# Tuning an antibody against a TetR/AcrR family regulator

The target is a TetR/AcrR family transcriptional regulator from Gammaproteobacteria, possibly just one domain of it. The site lies across several helices, where charged side chains mingle with leucines and alanines.

Target sequence: MARRNDHSPEQLRALTLTTVTAFLEQQPAADLSLRQAAKLVGYSAGTLINLFGSYSYLLLALNGHTMDEMSGDLSAAMDQASTAKDKLRAMAEQYLAFAQQHPHRWRLVFEHRLAEGETLPDWQQQRIDRLLALVEECMLPLYPDASTTEIQLKIRTVWASVHGIVHLTLEDKLFATPAISGKALIDDLLTRYLPA

Starting antibody Fv: VH: QVQLVQSGAEVKKPGSSVKVSCKASGYGFIHYDISWVRQAPGQGLEYLGIINPYSGKTNYNEKFKGRVTITADKSTSTAYMELSSLRSEDTAVYYCARQYNYYGYGLNDIDVWGQGTMVTVSS VL: DVVMTQSPLSLPVTLGQPASISCRSSQSLLADFGKNALYWFQQRPGQSPRRLIYEASNRDSGVPDRFSGSGSGTDFTLKISRVEAEDVGVYYCMQGIQLPLTFGQGTKLEIK

The predicted pose of the binder on its target:
């Protein structure tokens, strides 16, 4: 009872996000609920709703953190390579590595849906834009004459293809051998899709 | 290494406009925002606004809204700030800076500054 | 706008002595995951600002360990354990919680 009143709203928000992030490093999002989050921080579900607006917005805040961390890792991996193709390969390999290191947080980014009537906040759209900007940076030098529509199609084709390989790798659905791995498929994809 | 290199000093008359450039190198230009901050002689730092070079989206300090225009050219990794209807109190050093918004944390970070561009407004 | 208030505005210090600069914000700078959106910059004479401390307490790369930042919420402090001649300049705090980003008035550090 007394400890429930010891946090400011900002402190409780920070505590909740830290605590739930730690949960998702060990446990799948399917085991997480508003009720479970409330238990983990020692507050009521109603308190968390007042704080975040909804369980869906709590998850969106967590996904924003995941996307910021992932963008940083991808950017660092790109900076270690010199050519546009090598940068794109480094980024794709780091995306796979991130998903393998943080599978539950990574899955939540793509499984989370806003409730009916909720809209994507501008700040989350900016995170999406930044991830797409990383791919565009690598793609632009490869296609100097491409129209805006052409480059945007290529960006999404590469992203969707790499994402699919990563997703199937995590689900153990590639039917892989040592020679046919997620990493090998990414390399083959990029070698054949991108110009020589 | 991350570097922001700005255009040279300018002397302008009241009522005119100035456009300062900021060329970025050593990092992925469209992955970070570019903001502009000025410093009048002997004074503190004052934020003008920001651009996301990927989307072209801007946010301007209300004090300067209507007079400031910030743009970016992805192909040259260059941001621009244009200030119109110049007055003598606009005399200042104008800095570009690299800014990143950590929306998962709810915070904004400025980590690298350009060398500054002196703009002098005198009759 | 978030108002940032620094004290003192002028800080004469004897070489080798400690220095302390206070920064107060008009609203909490505590962000998600326990991070404080508070930054310290050093501006040496004739130079552009240089980031010293990010997120209230983390030293930037290449910043000497005699600089330290502390505080949370609305009250923050920059300390220099032993002032050296190269530390002369103006020090600014900045809040990063909302646009427009705003700075303290600056603290001019001088050697007595």
């Amino acid at each position: 009872m007394a400890r429930r009143n010891d946090h400011s709203p900002e402190q409780l928000r920070a505590l909740t996000l830290t605590t739930v992030t730690a949960f998702l490093e060990q446990q799948p999002a399917a085991d997480l609920s508003l009720r479970q989050a409330a238990k983990l921080v020692g507050y009521s579900a109603g308190t968390l709703i007042n704080l975040f607006g909804s369980y869906s917005y709590l998850l969106l805040a967590l996904n924003g953190h995941t996307m910021d961390e992932m963008s940083g890792d991808l950017s660092a991996a790109m900076d270690q390579a010199s050519t546009a193709k090598d940068k794109l390969r480094a980024m794709a390999e780091q995306y796979l590595a991130f998903a393998q290191q943080h599978p539950h947080r990574w899955r939540l980014v793509f499984e989370h849906r806003l409730a009916e009537g909720e809209t994507l906040p501008d700040w989350q759209q900016q995170r999406i834009d930044r991830l797409l900007a990383l791919v565009e940076e690598c793609m632009l030098p490869l296609y100097p004459d491409a129209s805006t529509t052409e480059i945007q199609l290529k960006i999404r084709t590469v992203w969707a293809s790499v994402h699919g390989i990563v997703h199937l790798t995590l689900e153990d659905k590639l039917f892989a051998t040592p020679a046919i791995s997620g990493k090998a498929l990414i390399d083959d994809l990029l070698t054949r899709y991108l110009p020589a | 290494q991350v570097q922001l290199v700005q255009s040279g000093a300018e002397v302008k008359k009241p009522g005119s406009s100035v456009k300062v450039s900021c060329k970025a190198s050593g990092y992925g230009f469209i992955h970070y925002d570019i903001s502009w901050v000025r410093q009048a002689p002997g004074q503190g730092l004052e934020y003008l606004g920001i651009i996301n070079p990927y989307s072209g989206k801007t946010n301007y300090n209300e004090k300067f809204k209507g007079r400031v225009t910030i743009t970016a050219d992805k192909s040259t990794s260059t941001a621009y700030m244009e200030l119109s209807s110049l007055r003598s109190e606009d005399t200042a050093v104008y800095y570009c800076a690299r800014q990143y918004n950590y929306y998962g944390y709810g915070l904004n970070d400025i980590d690298v500054w350009g060398q500054g561009t002196m703009v002098t407004v005198s009759s | 706008d978030v108002v940032m208030t620094q004290s003192p505005l002028s800080l004469p210090v004897t070489l080798g002595q400690p220095a302390s600069i206070s920064c107060r914000s008009s609203q909490s700078l505590l962000a998600d995951f326990g991070k404080n959106a508070l930054y310290w910059f050093q501006q040496r004479p004739g130079q552009s600002p240089r980031r010293l401390i990010y997120e209230a307490s983390n030293r930037d790369s290449g910043v000497p360990d005699r600089f330290s930042g502390s505080g949370s919420g609305t009250d923050f402090t920059l300390k220099i354990s032993r002032v050296e001649a190269e530390d002369v300049g103006v020090y600014y705090c900045m809040q990063g919680i909302q646009l427009p980003l705003t700075f303290g008035q600056g603290t001019k550090l001088e050697i007595k």

Antibody residues are labelled VH or VL and numbered sequentially along each chain. All structures and binding outcomes here are predicted, and none is measured. Each trial mutates the reference, meaning the best design so far.

## CDR-H3 and the surrounding loops

Trial 1 makes VH Y102F, and predicted affinity falls. This CDR-H3 tyrosine has a backbone hydrogen bond with target R127, while the variant has no reliable docking arrangement. Phenylalanine lacks only the side-chain hydroxyl, so that contact does not readily explain the loss.

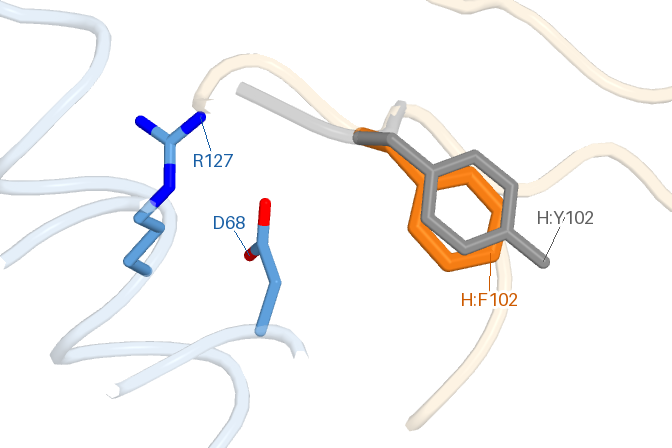
VH Y102F near target D68 and R127, with the old side chain gray, the new one orange and target residues blue. In every panel, a dashed line is a polar contact in that particular model; the text follows the consensus of the predictions, so the two can differ.

Trial 2 tries VH N52S + VH Y102F, with a negative predicted effect. VH N52, in CDR-H2, has no consistent contact to lose, and the complex again comes out uncertain. Serine there does not rescue the phenylalanine.

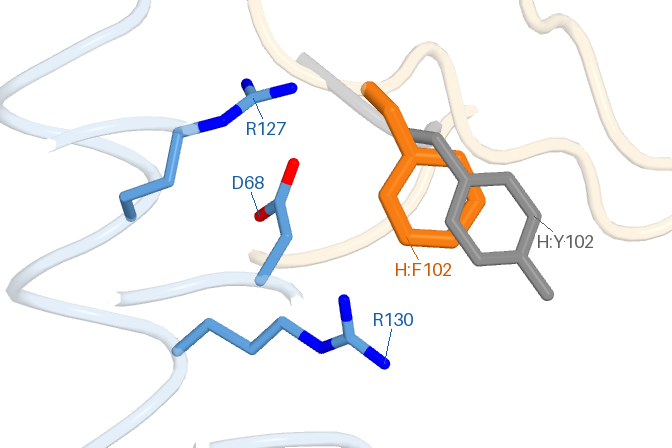
VH Y102F beside target D68, R127 and R130.

With VH Y103M + VL F33H in trial 3, the modelled interface deteriorates. VH Y103 rests against target Q126 and R127, hydrogen bonds to Q126 and has backbone bonds with D68 and R127. VL F33, in CDR-L1, covers target L17, T18 and H65. The variant cannot be placed with confidence. Losing the tyrosine ring or making the VL ring more polar could each be responsible.

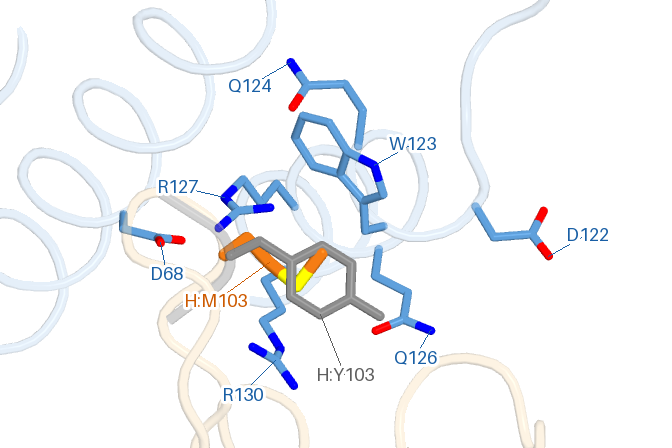
VH Y103M overlaid on the reference pose, among target D68, W123, Q126, R127 and R130.

Trial 4 introduces VH Y100W + VH N101L, and predicted affinity decreases. Both original residues meet target R130, the tyrosine by packing and the asparagine through a backbone hydrogen bond. Bulkier, greasier replacements may suit this charged spot poorly, but no dependable structure emerges and neither mutation can be singled out.

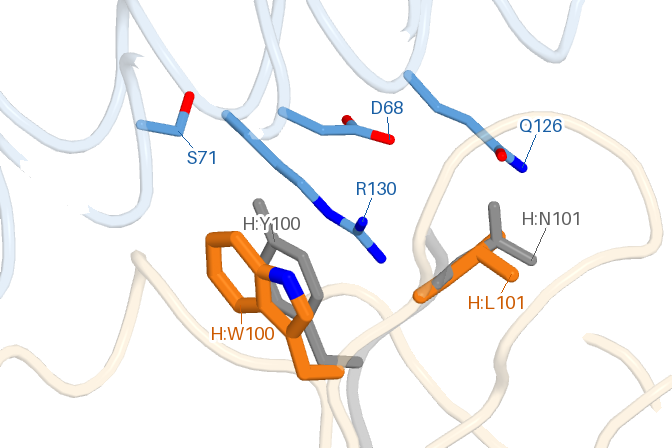
VH Y100W + VH N101L with target D68, S71, Q126 and R130.

For trial 5, VH Y54V + VL D32T, the predicted effect is negative. VH Y54 in CDR-H2 spreads over target D129, L132, A133 and E136, while VL D32 in CDR-L1 touches target L17 and forms a salt bridge with R13. The new contacts are uncertain, though valine's smaller surface and threonine's lack of charge are both plausible costs.

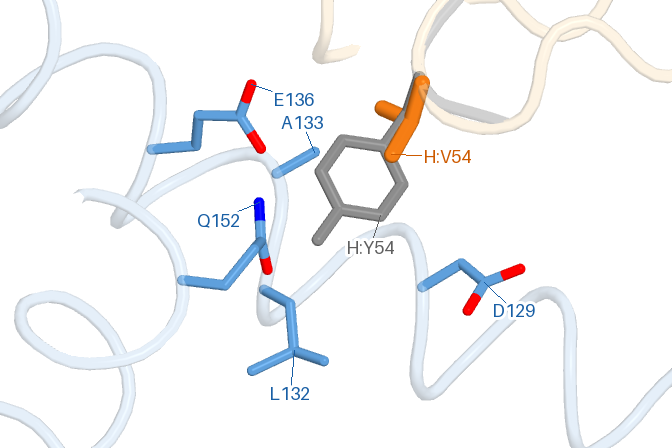
VH Y54V overlaid on the reference pose, against target D129, L132, A133 and E136.

Trial 6 tests VH N101E, and predicted affinity falls. Since the asparagine has a backbone bond with target R130, an acid might seem a natural partner for that arginine. Yet the antibody no longer docks convincingly, so a nearby opposite charge is apparently not enough.

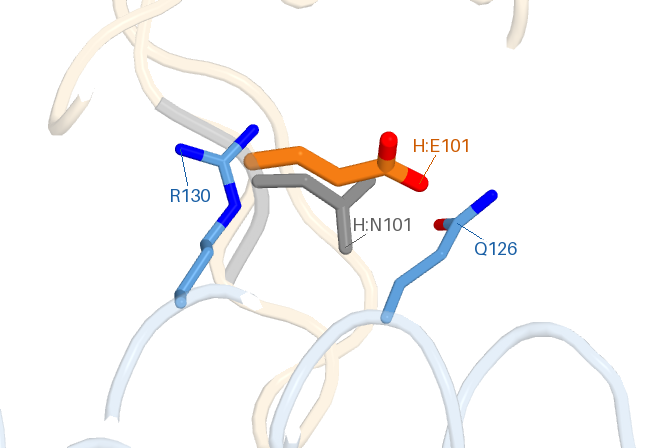
VH N101E next to target Q126 and R130.

After VH Y100F in trial 7, the modelled interface deteriorates. The ring that lay against target R130 is retained, but the binding geometry becomes unclear. The hydroxyl may matter in these polar surroundings, although the original packing contact does not show how.

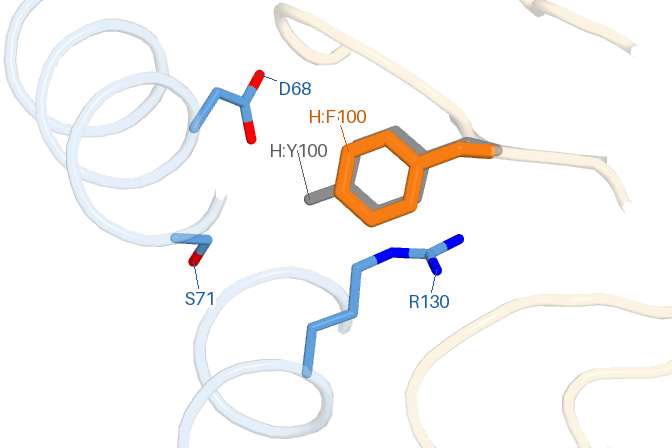
VH Y100F near target D68, S71 and R130.

In trial 8, VH G104R decreases predicted affinity. The glycine has a backbone hydrogen bond with target D68. Arginine could in principle pair with that acid, but gives no trustworthy complex. The loop may need glycine's small size or flexibility to approach the helix.

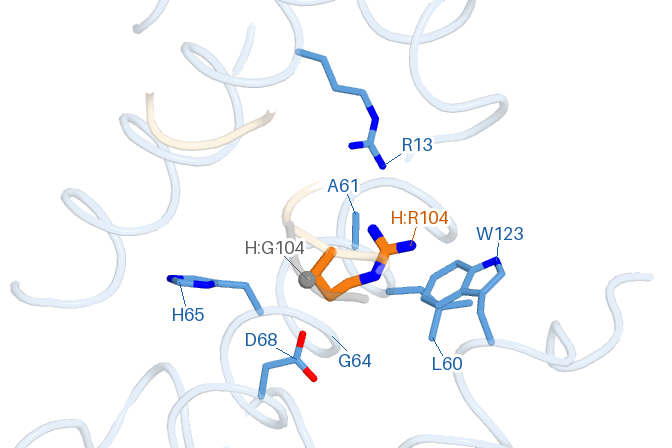
VH G104R among target A61, G64, H65, D68 and W123.

## Polar side chains in CDR-H1 and CDR-H2

Trial 9 brings VH K57Y, and the predicted effect is negative. The CDR-H2 lysine forms a salt bridge with target D122, which neutral tyrosine cannot reproduce. The variant's placement is unresolved, but losing that charge pair is a likely cause.

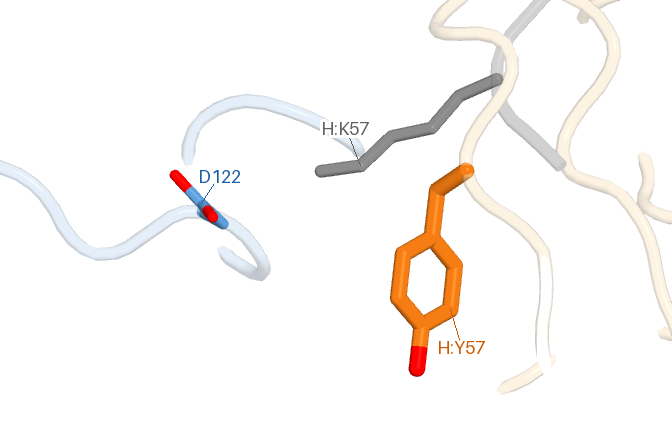
VH K57Y beside target D122.

Trial 10 combines VH D33E + VH G104L, and predicted affinity falls. VH D33 in CDR-H1 pairs with target R130, and VH G104 bonds with target D68. The variant finds no convincing fit. Glutamate keeps the charge with a longer reach, while leucine, like arginine, may crowd the glycine's position. Either could contribute, and the starting design remains the reference.

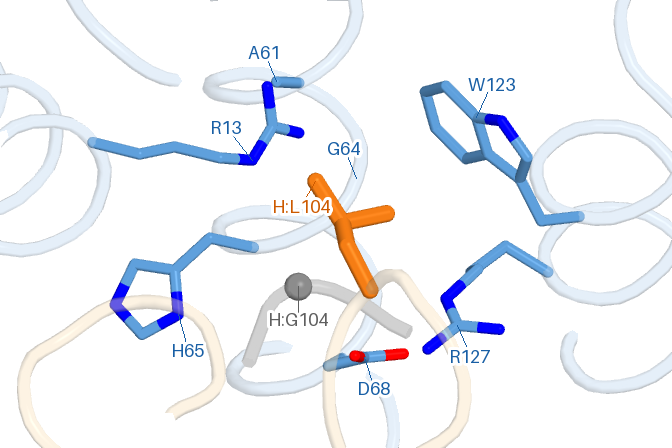
VH G104L surrounded by target G64, H65, D68, W123 and R127.

Trial 11 makes VH H31R, and predicted affinity rises sharply. The CDR-H1 histidine simply leans on target L134. Arginine keeps that contact, lies against target E137 and forms salt bridges with D79 and E137. Its long, positively charged side chain appears to reach acids that histidine leaves unused. This variant becomes the reference.

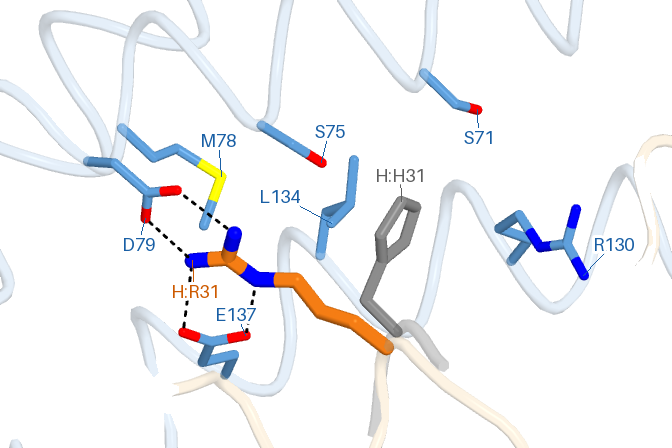
VH H31R with target M78, D79, L134 and E137.

## Loosely engaged positions around the interface

With VH N52S + VH N101Q in trial 12, predicted affinity increases. VH position 52 has no lasting contact before or after. At VH position 101, the backbone bond with target R130 gives way to a faint brush against Q126 and R130. VH R31 also stops packing against target E137, though the salt bridge remains. These contacts do not explain the gain, and neither mutation can claim it alone. Both join VH H31R in the new reference.

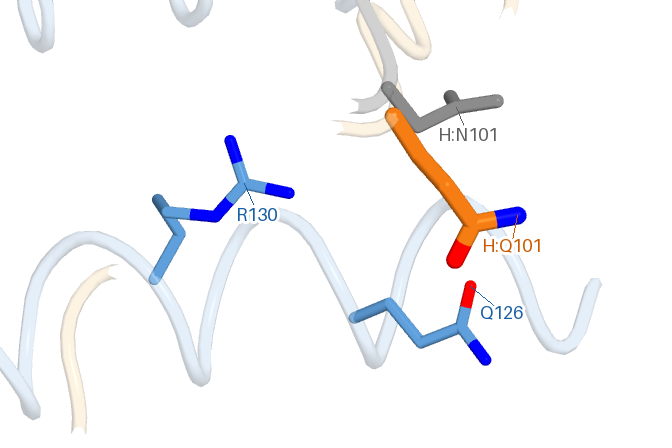
VH N101Q beside target Q126 and R130.

Trial 13 pairs VH Q101E + VL I97R, and the modelled interface deteriorates. Where glutamine only grazed the surface, glutamate gains a salt bridge with target R127 and a backbone bond with R130. VL position 97, in CDR-L3, makes no stable contact in either form. Added bonds evidently do not guarantee a gain, and this trial cannot separate the mutations.

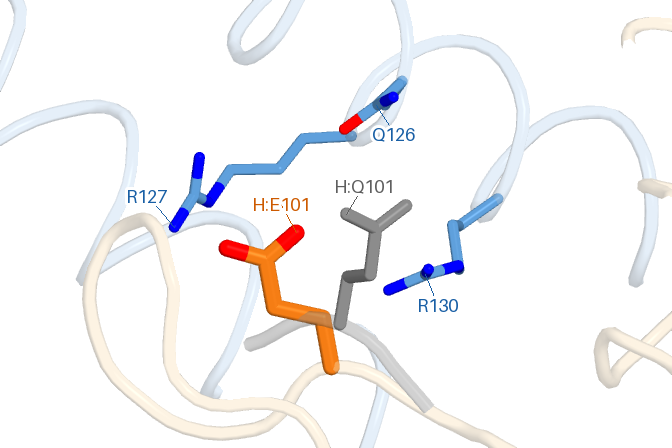
VH Q101E with target Q126, R127 and R130.

In trial 14, VL G34T has a negative predicted effect. Glycine and threonine both just skim target A14, and elsewhere VH Y103 regains a backbone bond with target R127. The contacts leave the loss unexplained, though a branched side chain might strain CDR-L1.

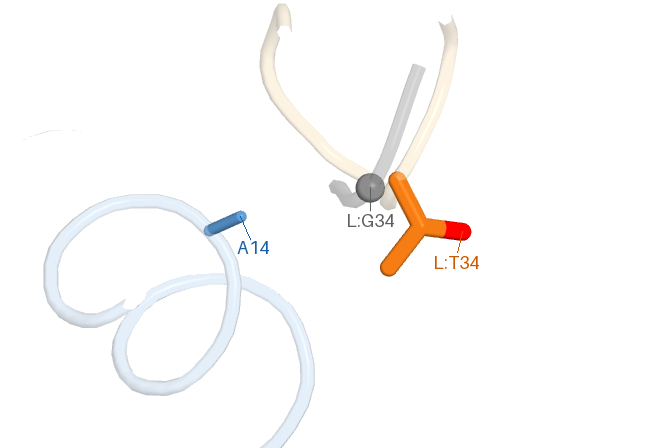
VL G34T near target A14.

Trial 15 takes VL I97R alone, and predicted affinity decreases. Neither side chain holds onto the target, and the backbone bond between VH Y103 and target R127 appears again. The cost may be indirect, through loop shape or charge. This mutation could therefore account for trial 13, leaving the effect of VH Q101E unsettled.

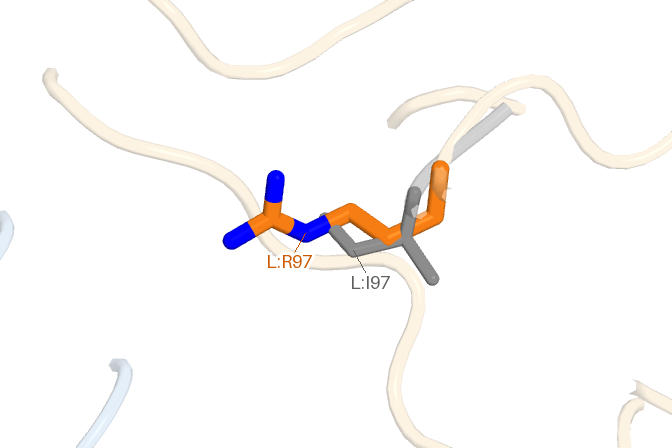
VL I97R, with no target residue close enough to draw.

Trial 16 applies VH I30T + VL A31G, and predicted affinity is essentially unchanged. VH I30 sits against target A133 and E136, whereas threonine scarcely reaches A133. VL position 31 has only a glancing contact with target A14 either way. The reduced packing seems tolerable in this combination, but the reference stays as it is.

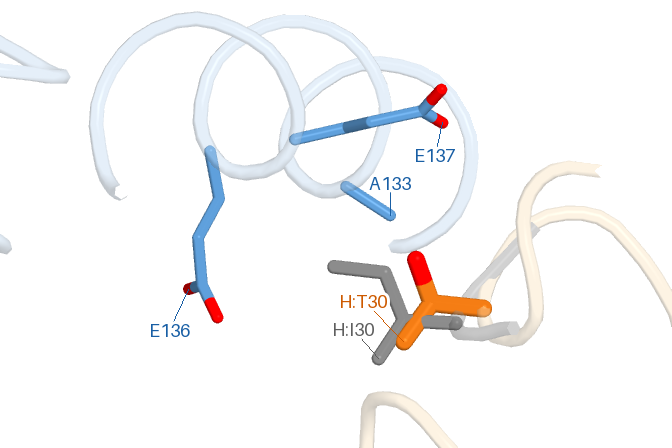
VH I30T beside target A133, E136 and E137.

## The whole interface

The best design comes from trial 12 and carries VH H31R + VH N52S + VH N101Q. Its predicted affinity is far above that of the start, and its interface is modelled with confidence.

Final sequence: VH: QVQLVQSGAEVKKPGSSVKVSCKASGYGFIRYDISWVRQAPGQGLEYLGIISPYSGKTNYNEKFKGRVTITADKSTSTAYMELSSLRSEDTAVYYCARQYQYYGYGLNDIDVWGQGTMVTVSS VL: DVVMTQSPLSLPVTLGQPASISCRSSQSLLADFGKNALYWFQQRPGQSPRRLIYEASNRDSGVPDRFSGSGSGTDFTLKISRVEAEDVGVYYCMQGIQLPLTFGQGTKLEIK

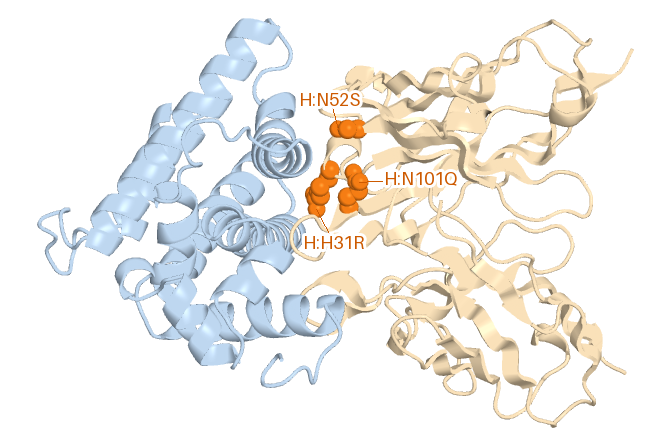
The final complex, with the target pale blue, the antibody pale orange and side chains that differ from the start as orange spheres.

Against this target, the predictions favor well-placed complementary charges. The clearest case is arginine at VH 31, reaching target D79 and E137 while resting on L134. They also favor keeping VH K57 opposite target D122. Other salt bridges join VL D32 to target R13 and the framework residue VH K74 to target E136, though neither is tested alone.

Aromatic rings supply much of the modelled packing: VH Y54 around target A133, VH Y100 on R130, VH Y103 across W123, Q126, R127 and R130, and VH Y105 and VL F33 around H65. The predictions also prefer glycine at VH 104, beside target D68, and serine at VH 52 together with glutamine at VH 101.

They disfavor removing the hydroxyl from VH Y100 or VH Y102, swapping VH G104 or VL G34 for the larger residues tried, and placing arginine at VL 97. Neither design with glutamate at VH 101 comes out ahead, so a neighbouring opposite charge is, by itself, a weak reason to mutate.